# Fitting a helical minibinder to a BrnT family toxin

A protein surface crowded with charged side chains is already well served by water. A binder has to repay the cost of displacing that water by pairing charges, supplying hydrogen bonds and covering the nonpolar patches in between. This site on a bacterial BrnT family toxin poses that problem, with lysines and arginines lying among acidic residues and prolines.

Target sequence: MAASFDWNPDKNRQLAEERGVTFERVVSSIERGGIVDVLEHPDQERCPGQMIYVVDIGQYLHLVPFVTTPDGTRFLKTIIPSRKAMRDYRRRP

Starting minibinder, 85 residues: RRRRLREESEEEDEESDIFLMAWDALEDYFDIQLRHHHHHHHHFHGIDEDEVIHNFTRFLRREFGVPNRPLLRRALRIYLRRLRQ

Here is the predicted structure of the unmutated complex.
């Protein structure tokens, strides 16, 4: 079966209200091949095994940290717009 | 079980959210600063951690409404340690 995604619905609502993005949009982007990179979370001591999708949402790059549960579900934790990712992956001449 | 874990995870998720926002902002800030200093000064000293913490605590409050100086200080220490490697 295809991999599945999950998230905290209260966090999803907060992101929609405060940042205009949702985990549904993240999943839609991933399924269209919108993953630009996958990074390790910088604090592996406190967040062991946590990875970060770099994804395009609305022509802006976002960081989406996630953990993979034992059944293979990717639990998405938040959605953060990233100026540094824009500079790194979307350099304008 | 999932419900109970989710409530404890909400606090950890909020701390992780704040940490990653701080980390990304620190990376962005220092990426720009180091580029401008590359031609004049490129040694890494004189960082006023309290000033950085103050400015980014205000930023995080505006973005999340939650000031968390210990998480920002942790992000800064990790970032500075990685610059030396």
């Amino acid at each position: 079966m295809a991999a599945s995604f999950d998230w905290n619905p209260d966090k999803n609502r907060q992101l929609a209200e405060e940042r205009g993005v949702t985990f549904e949009r993240v999943v839609s982007s991933i399924e269209r091949g919108g993953i630009v990179d996958v990074l390790e979370h910088p604090d592996q001591e406190r967040c062991p095994g946590q990875m970060i999708y770099v994804v395009d949402i609305g022509q802006y790059l976002h960081l989406v940290p996630f953990v993979t549960t034992p059944d293979g579900t990717r639990f998405l934790k938040t959605i953060i717009p990233s100026r540094k990712a824009m500079r790194d992956y979307r350099r304008r001449p | 079980r999932r419900r109970r874990l989710r409530e404890e995870s909400e606090e950890e998720d909020e701390e992780s959210d704040i940490f990653l926002m701080a980390w990304d902002a620190l990376e962005d800030y220092f990426d720009i600063q180091l580029r401008h200093h590359h031609h004049h000064h490129h040694h890494f000293h004189g960082i006023d951690e309290d000033e950085v913490i103050h400015n980014f605590t205000r930023f995080l409050r505006r973005e999340f409404g939650v000031p968390n100086r210990p998480l920002l200080r942790r992000a800064l220490r990790i970032y500075l340690r990685r610059l030396r490697q």

All structures and binding changes here are computed by a structure prediction model, and none is measured. Each trial makes several replacements in the parent sequence, meaning the best design so far, and is compared with it. Residues belong to the binder unless assigned to the target.

## The middle of helix 1

Trial 1, F19Y/D24N, gives a poorer predicted binder. F19 rests against the target loop of H41, P42 and D43, and tyrosine loses the proline contact. N24 keeps the aspartate's hydrogen bond to target S82 and adds one to the target's P81 backbone. Either the ring's new hydroxyl or the missing negative charge could be responsible.

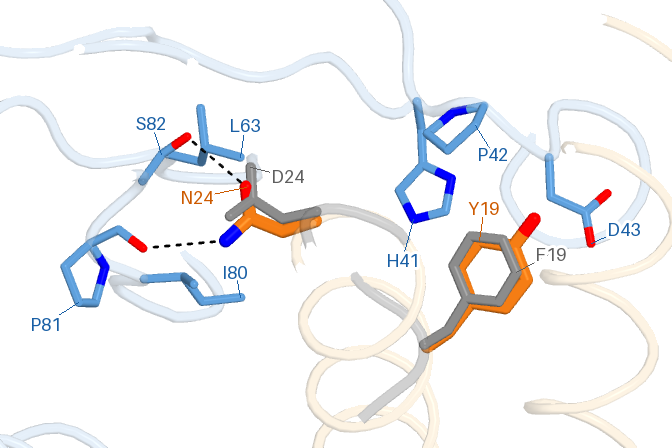
D24N and F19Y near target H41, P42, D43 and S82, with old side chains gray, new ones orange and target residues blue. Only one of the repeated predictions is pictured each time, with dashes for its possible hydrogen bonds; the text counts only contacts that most of the models share.

In trial 2, F19R/D28P/E63D is expected to hurt badly. The variant cannot be placed reliably on the target. It gives up the ring at 19 and the aspartate that pairs with target R87, and proline may distort helix 1. E63, in helix 2, has no lasting contact to lose.

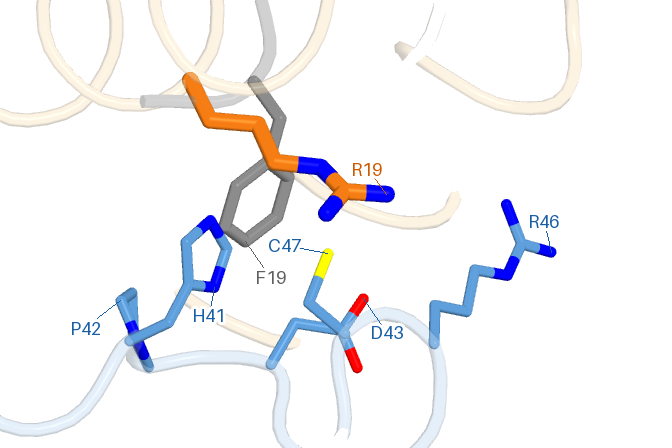
F19R near target H41, P42, D43 and R46, with the variant laid onto the earlier design's pose.

Trial 3 makes D28E/H43V/R82K, and predicted binding is about unchanged. The longer E28 still pairs with target R87 and also leans on target R83. In helix 3, K82 stays against target P42 but loses arginine's hydrogen bond to its backbone. Loop position 43 has no steady partner either way. The starting design remains the parent sequence.

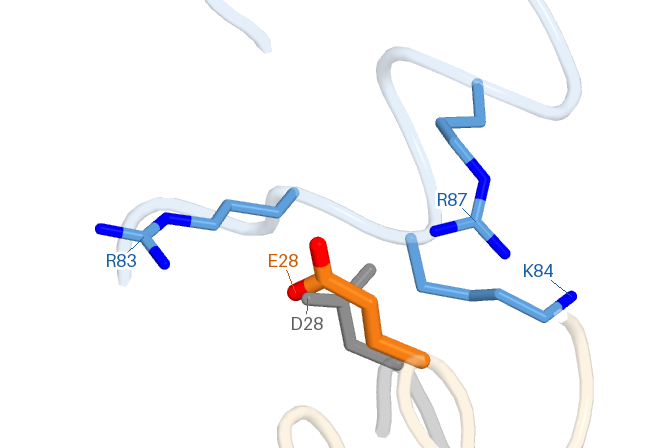
D28E beside target R83, K84 and R87.

Trial 4, E10K/F19Y/W23F/R35N, yields a much poorer predicted binder. On paper it relieves two repulsions, E10 near target D10 and R35 near target R87. However, it also alters both aromatic rings lying on target P42. No dependable binding arrangement emerges, so contacts cannot identify the cause.

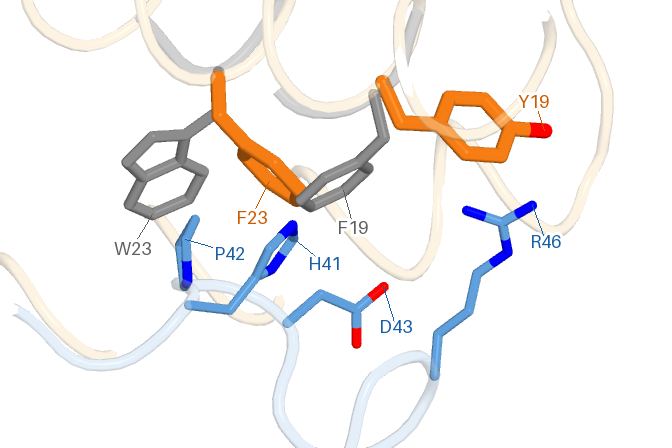
F19Y and W23F with target H41, P42, D43 and R46.

## The N-terminal loop and helix 3

Trial 5 introduces R6W/E8D/D28E, which is expected to help. In the N-terminal loop, R6 only grazes target N8, whereas W6 spreads over target V67, T69, P70 and F75 and makes a backbone hydrogen bond with target K77. D8 adds a salt bridge to that lysine, while E28 trades its bonds to target R87 for packing on target R83.

A broad indole covering a largely nonpolar patch is a plausible source of the gain, though no replacement is tested alone. All three enter the parent sequence.

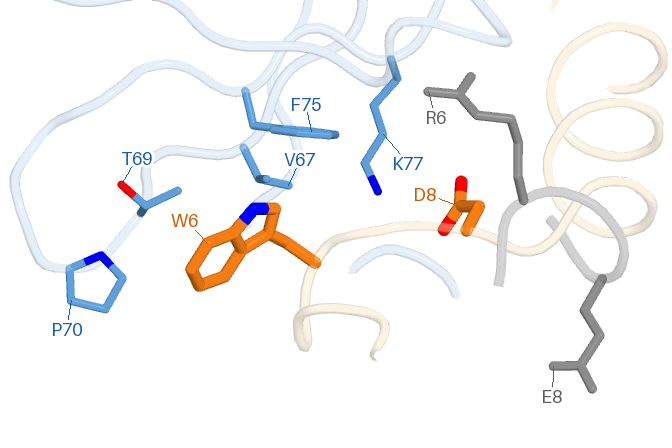
R6W and E8D by target V67, T69, P70, F75 and K77, with the old binder laid onto the new pose.

With W23Y/R82L, trial 6 leaves predicted binding about level and is not kept. Tyrosine covers target P42 as tryptophan does, and L82 settles against the same proline, which R82 only brushes in this parent sequence. That surface seems to accept more than one nonpolar shape.

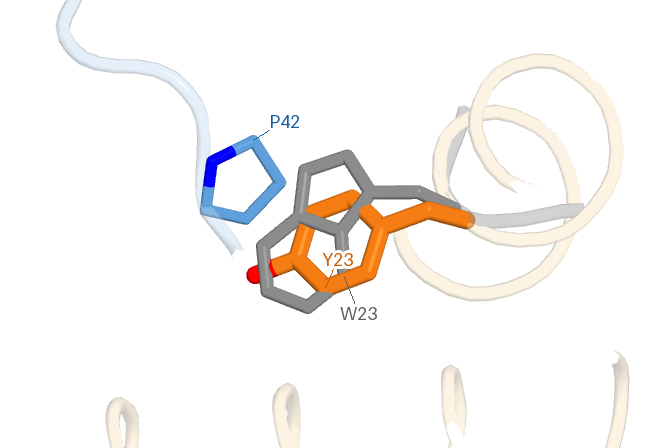
W23Y next to target P42.

Trial 7, R74N/R82H, is expected to hurt. From helix 3, R74 forms salt bridges with target D43 and E45 and lies along target R46 despite their shared charge. The short, neutral asparagine hardly reaches this loop. Position 82 skims target P42 before and after, making the loss at 74 the likelier cause.

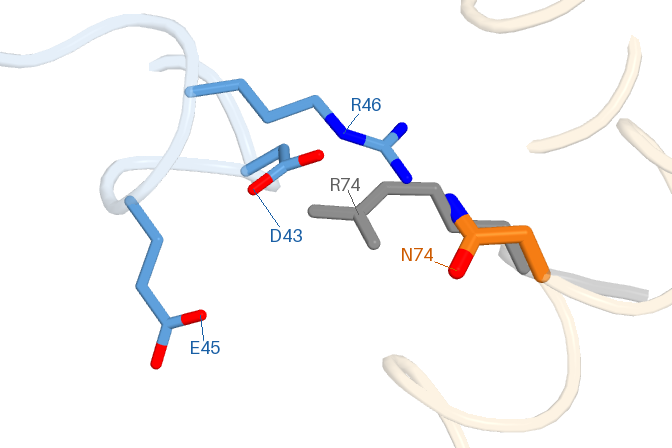
R74N with target D43, E45 and R46.

## Along helix 1 and its flanking contacts

The D13N/E27Q/D31E/R35H variant of trial 8 is a poorer predicted binder. Locally, little looks amiss: N13 packs against target K11, Q27 stays on target K84, E31 gains a salt bridge to that same K84, and H35 removes a repulsion with target R87. W6 does lose its backbone hydrogen bond with target K77, but the contacts offer no clear explanation.

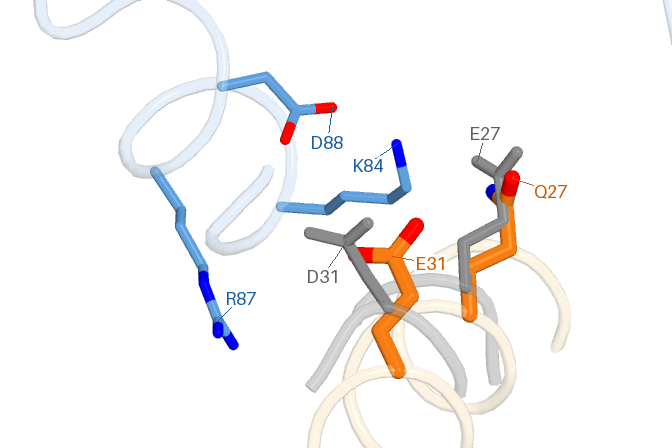
D31E and E27Q near target K84, R87 and D88.

Trial 9 combines W6F/D13E/F19W/R74K and is expected to hurt considerably. The smaller F6 retains target V67 and T69 but lets go of target P70, F75 and K77. K74, although still positive, holds neither of arginine's salt bridges. W19 keeps its partners and position 13 stays marginal, so the visible losses point toward positions 6 and 74.

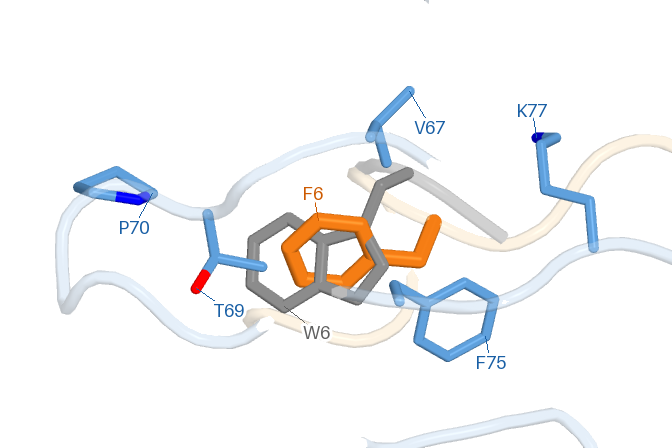
W6F among target V67, T69, P70, F75 and K77.

In trial 10, D8E/D17Q/F19Y/E28M produces a far poorer predicted binder, whose placement on the target is uncertain. In the parent sequence, D17 pairs with target K11 and R19 and hydrogen bonds to target T78. Neutral glutamine cannot form those salt bridges. It is only one suspect, since the other replacements alter the partners of target K77, P42 and R83.

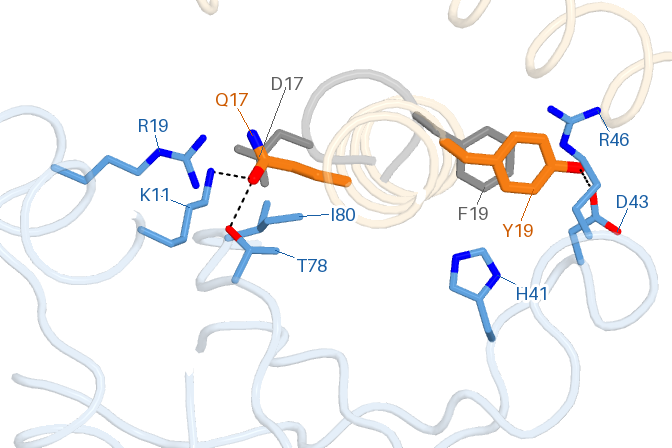
D17Q and F19Y with target K11, R19, H41, D43 and T78.

Trial 11, E10P/D13S/H40N/L72V, gives a better predicted binder. D13 makes only glancing contact with target N8 and K11, while the small S13 hydrogen bonds to the lysine. Positions 10, 40 and 72 have no steady target contact before or after, and R4 loses a salt bridge to target D6. The serine may contribute, as may a proline stiffening the start of helix 1. All four replacements are carried forward.

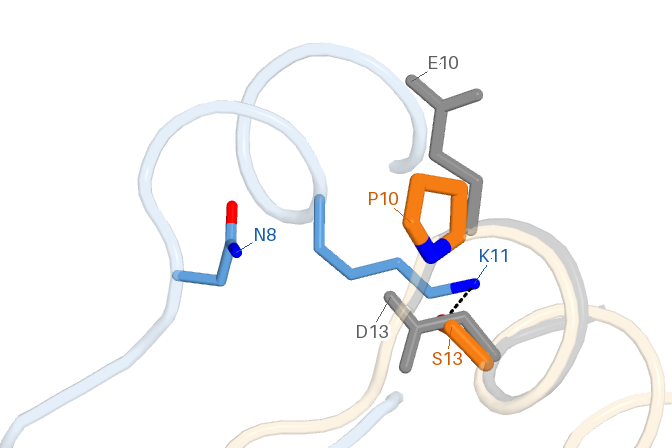
D13S and E10P with target N8 and K11.

Trial 12 tries E28P/R74Q/R82W, a set expected to hurt. P28 largely withdraws from target R83 and R87, and Q74 abandons the salt bridges to target D43 and E45. W82 keeps the hold on target P42 and extends to target D43, but apparently cannot offset those losses or any strain from a proline well inside the helix.

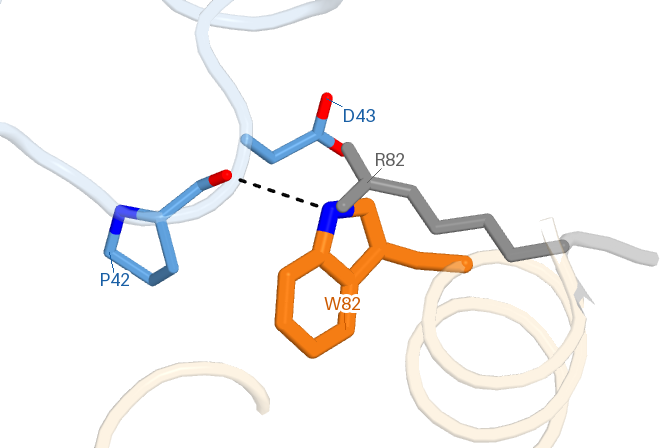
R82W beside target P42 and D43, with the old binder laid onto the new pose.

D17N/F19Y, in trial 13, makes a much poorer predicted binder. Asparagine is nearly the shape of aspartate and preserves the hydrogen bond to target T78, yet the salt bridges to target K11 and R19 vanish. Y19 again slips off target P42. This suggests that the charge at 17 matters, although its effect cannot be separated from the tyrosine's.

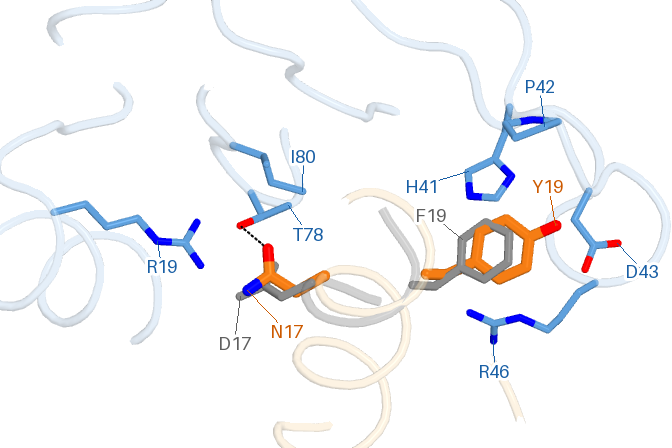
D17N and F19Y near target R19, H41, P42, D43 and T78.

Trial 14, S13E/W23Y/E28D/R74Y, makes little difference to predicted binding, and the parent sequence stands. Position 13 moves its hydrogen bond from target K11 to target N8, Y23 stays on target P42, and D28 pairs with target R83 and R87. Y74 loses the salt bridges but hydrogen bonds to target D43 and rests on target R46. Tyrosine may therefore be a workable stand-in for arginine, or gains elsewhere may mask its cost.

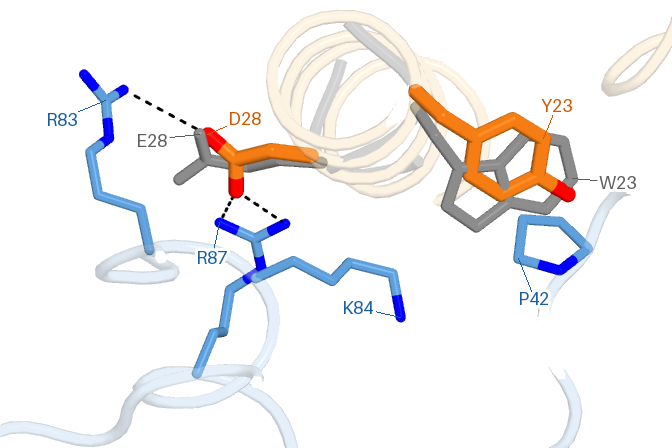
E28D and W23Y with target P42, R83, K84 and R87.

## The nonpolar face of helix 1 and the periphery

In trial 15, F19R/E27W/R74K/R82V is expected to hurt severely. The binder's new R19 exchanges ring packing for a positive charge close to target R46. K74 and V82 both disengage, so the target loop around P42 loses several partners together, a likely reason for the drop. W27 simply lies on target K84, as the glutamate does.

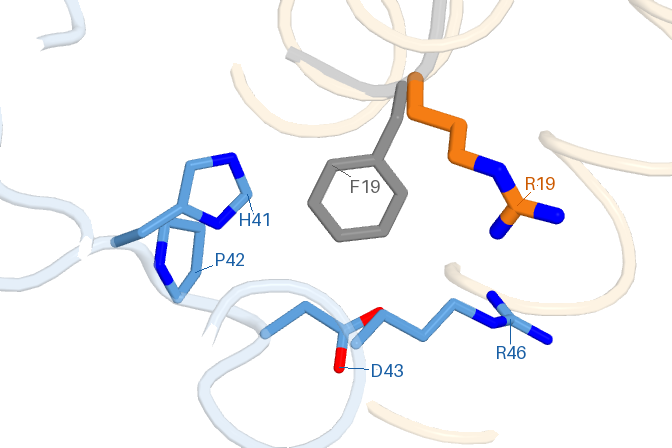
F19R alongside target H41, P42, D43 and R46.

Trial 16 brings R4Q/F19L/M21L/R35L and is a poorer predicted binder. L19 reaches target H41 but misses target P42 and D43, suggesting that a branched side chain covers this loop less well than a flat ring. L21 preserves methionine's contact with target I80. Q4 gives up a faint contact with target D6, and L35 removes a positive charge near the target's arginines.

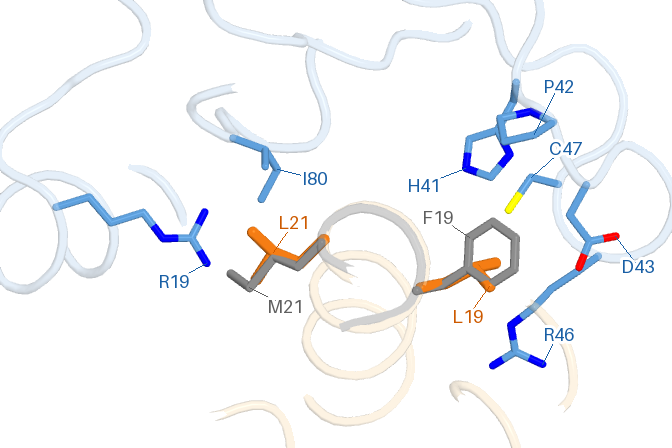
F19L and M21L near target H41, P42, D43 and I80.

Trial 17, F19W/L20A, is expected to hurt a great deal. W19 hydrogen bonds to target H41 but leaves target P42. Shrinking L20 exchanges contact with target P65 for target I80, and D17 stops packing against target T78 and I80. Enlarging one side chain while trimming its neighbor probably spoils the fit of this helix face.

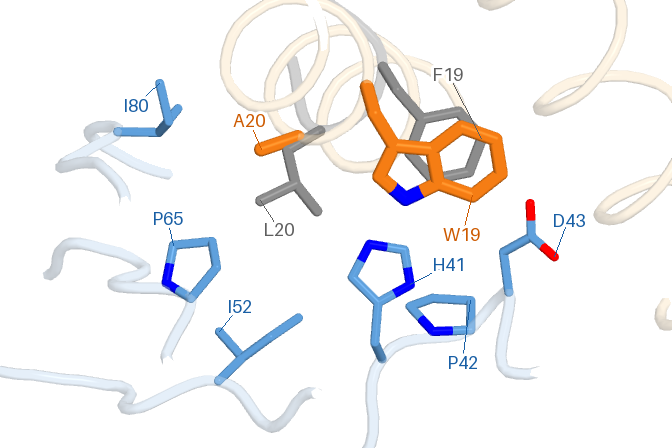
F19W and L20A among target H41, P42, D43, I52, P65 and I80.

Trial 18, R3L/F56I, gives a much better predicted binder, and both replacements are kept. Neither original residue has a steady target contact. L3, in the N-terminal loop, merely grazes target N8, and I56, in helix 2, still has no partner. Elsewhere, R4 regains its salt bridge to target D6, E7 hydrogen bonds to target N8, and F59 meets target R83. The replacements' own contacts do not explain the gain, which may come from shifts in the loop and helix packing.

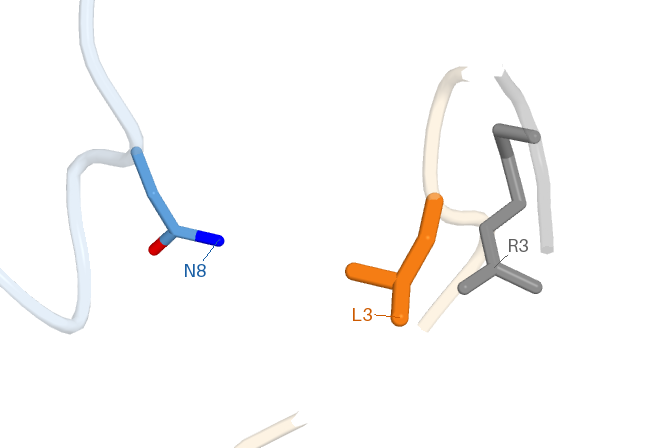
R3L near target N8.

## What this target wants from a binder

The best design is that of trial 18, a far better predicted binder than the start, with a confidently modelled interface. It carries R3L/R6W/E8D/E10P/D13S/D28E/H40N/F56I/L72V.

Final sequence: RRLRLWEDSPEESEESDIFLMAWDALEEYFDIQLRHHHHNHHHFHGIDEDEVIHNITRFLRREFGVPNRPLVRRALRIYLRRLRQ

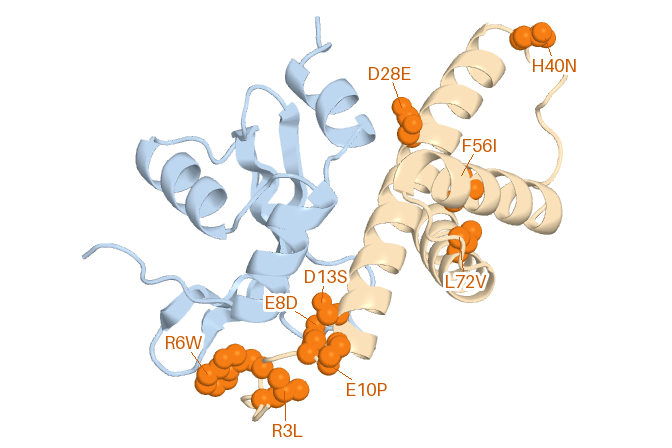
The final complex, with the target pale blue, the binder pale orange and side chains that differ from the start as orange spheres.

The predictions favor a helix 1 that combines acidic and nonpolar side chains. Aspartate at 17 pairs with target K11 and R19, phenylalanine at 19 covers the target's H41 to D43 loop, and leucine at 20 reaches target P65. Further along, D24 hydrogen bonds to target S82, and either acid at 28 suits target R83 and R87. Position 23 appears to accept tryptophan or tyrosine.

Around that helix, they favor tryptophan at 6 over target P70 and F75, aspartate at 8 beside target K77, and a side chain at 74 that engages target D43, meaning arginine or possibly tyrosine. Positions with little direct contact also deserve attention, as the pair at 3 and 56 shows.

They argue against neutralizing D17, shrinking W6 or L20, putting proline at 28, or using lysine, asparagine or glutamine at 74. Every variant that replaces F19 is a poorer predicted binder. Because the replacements always come in groups, each of these preferences is an inference, firmest where it recurs in different combinations.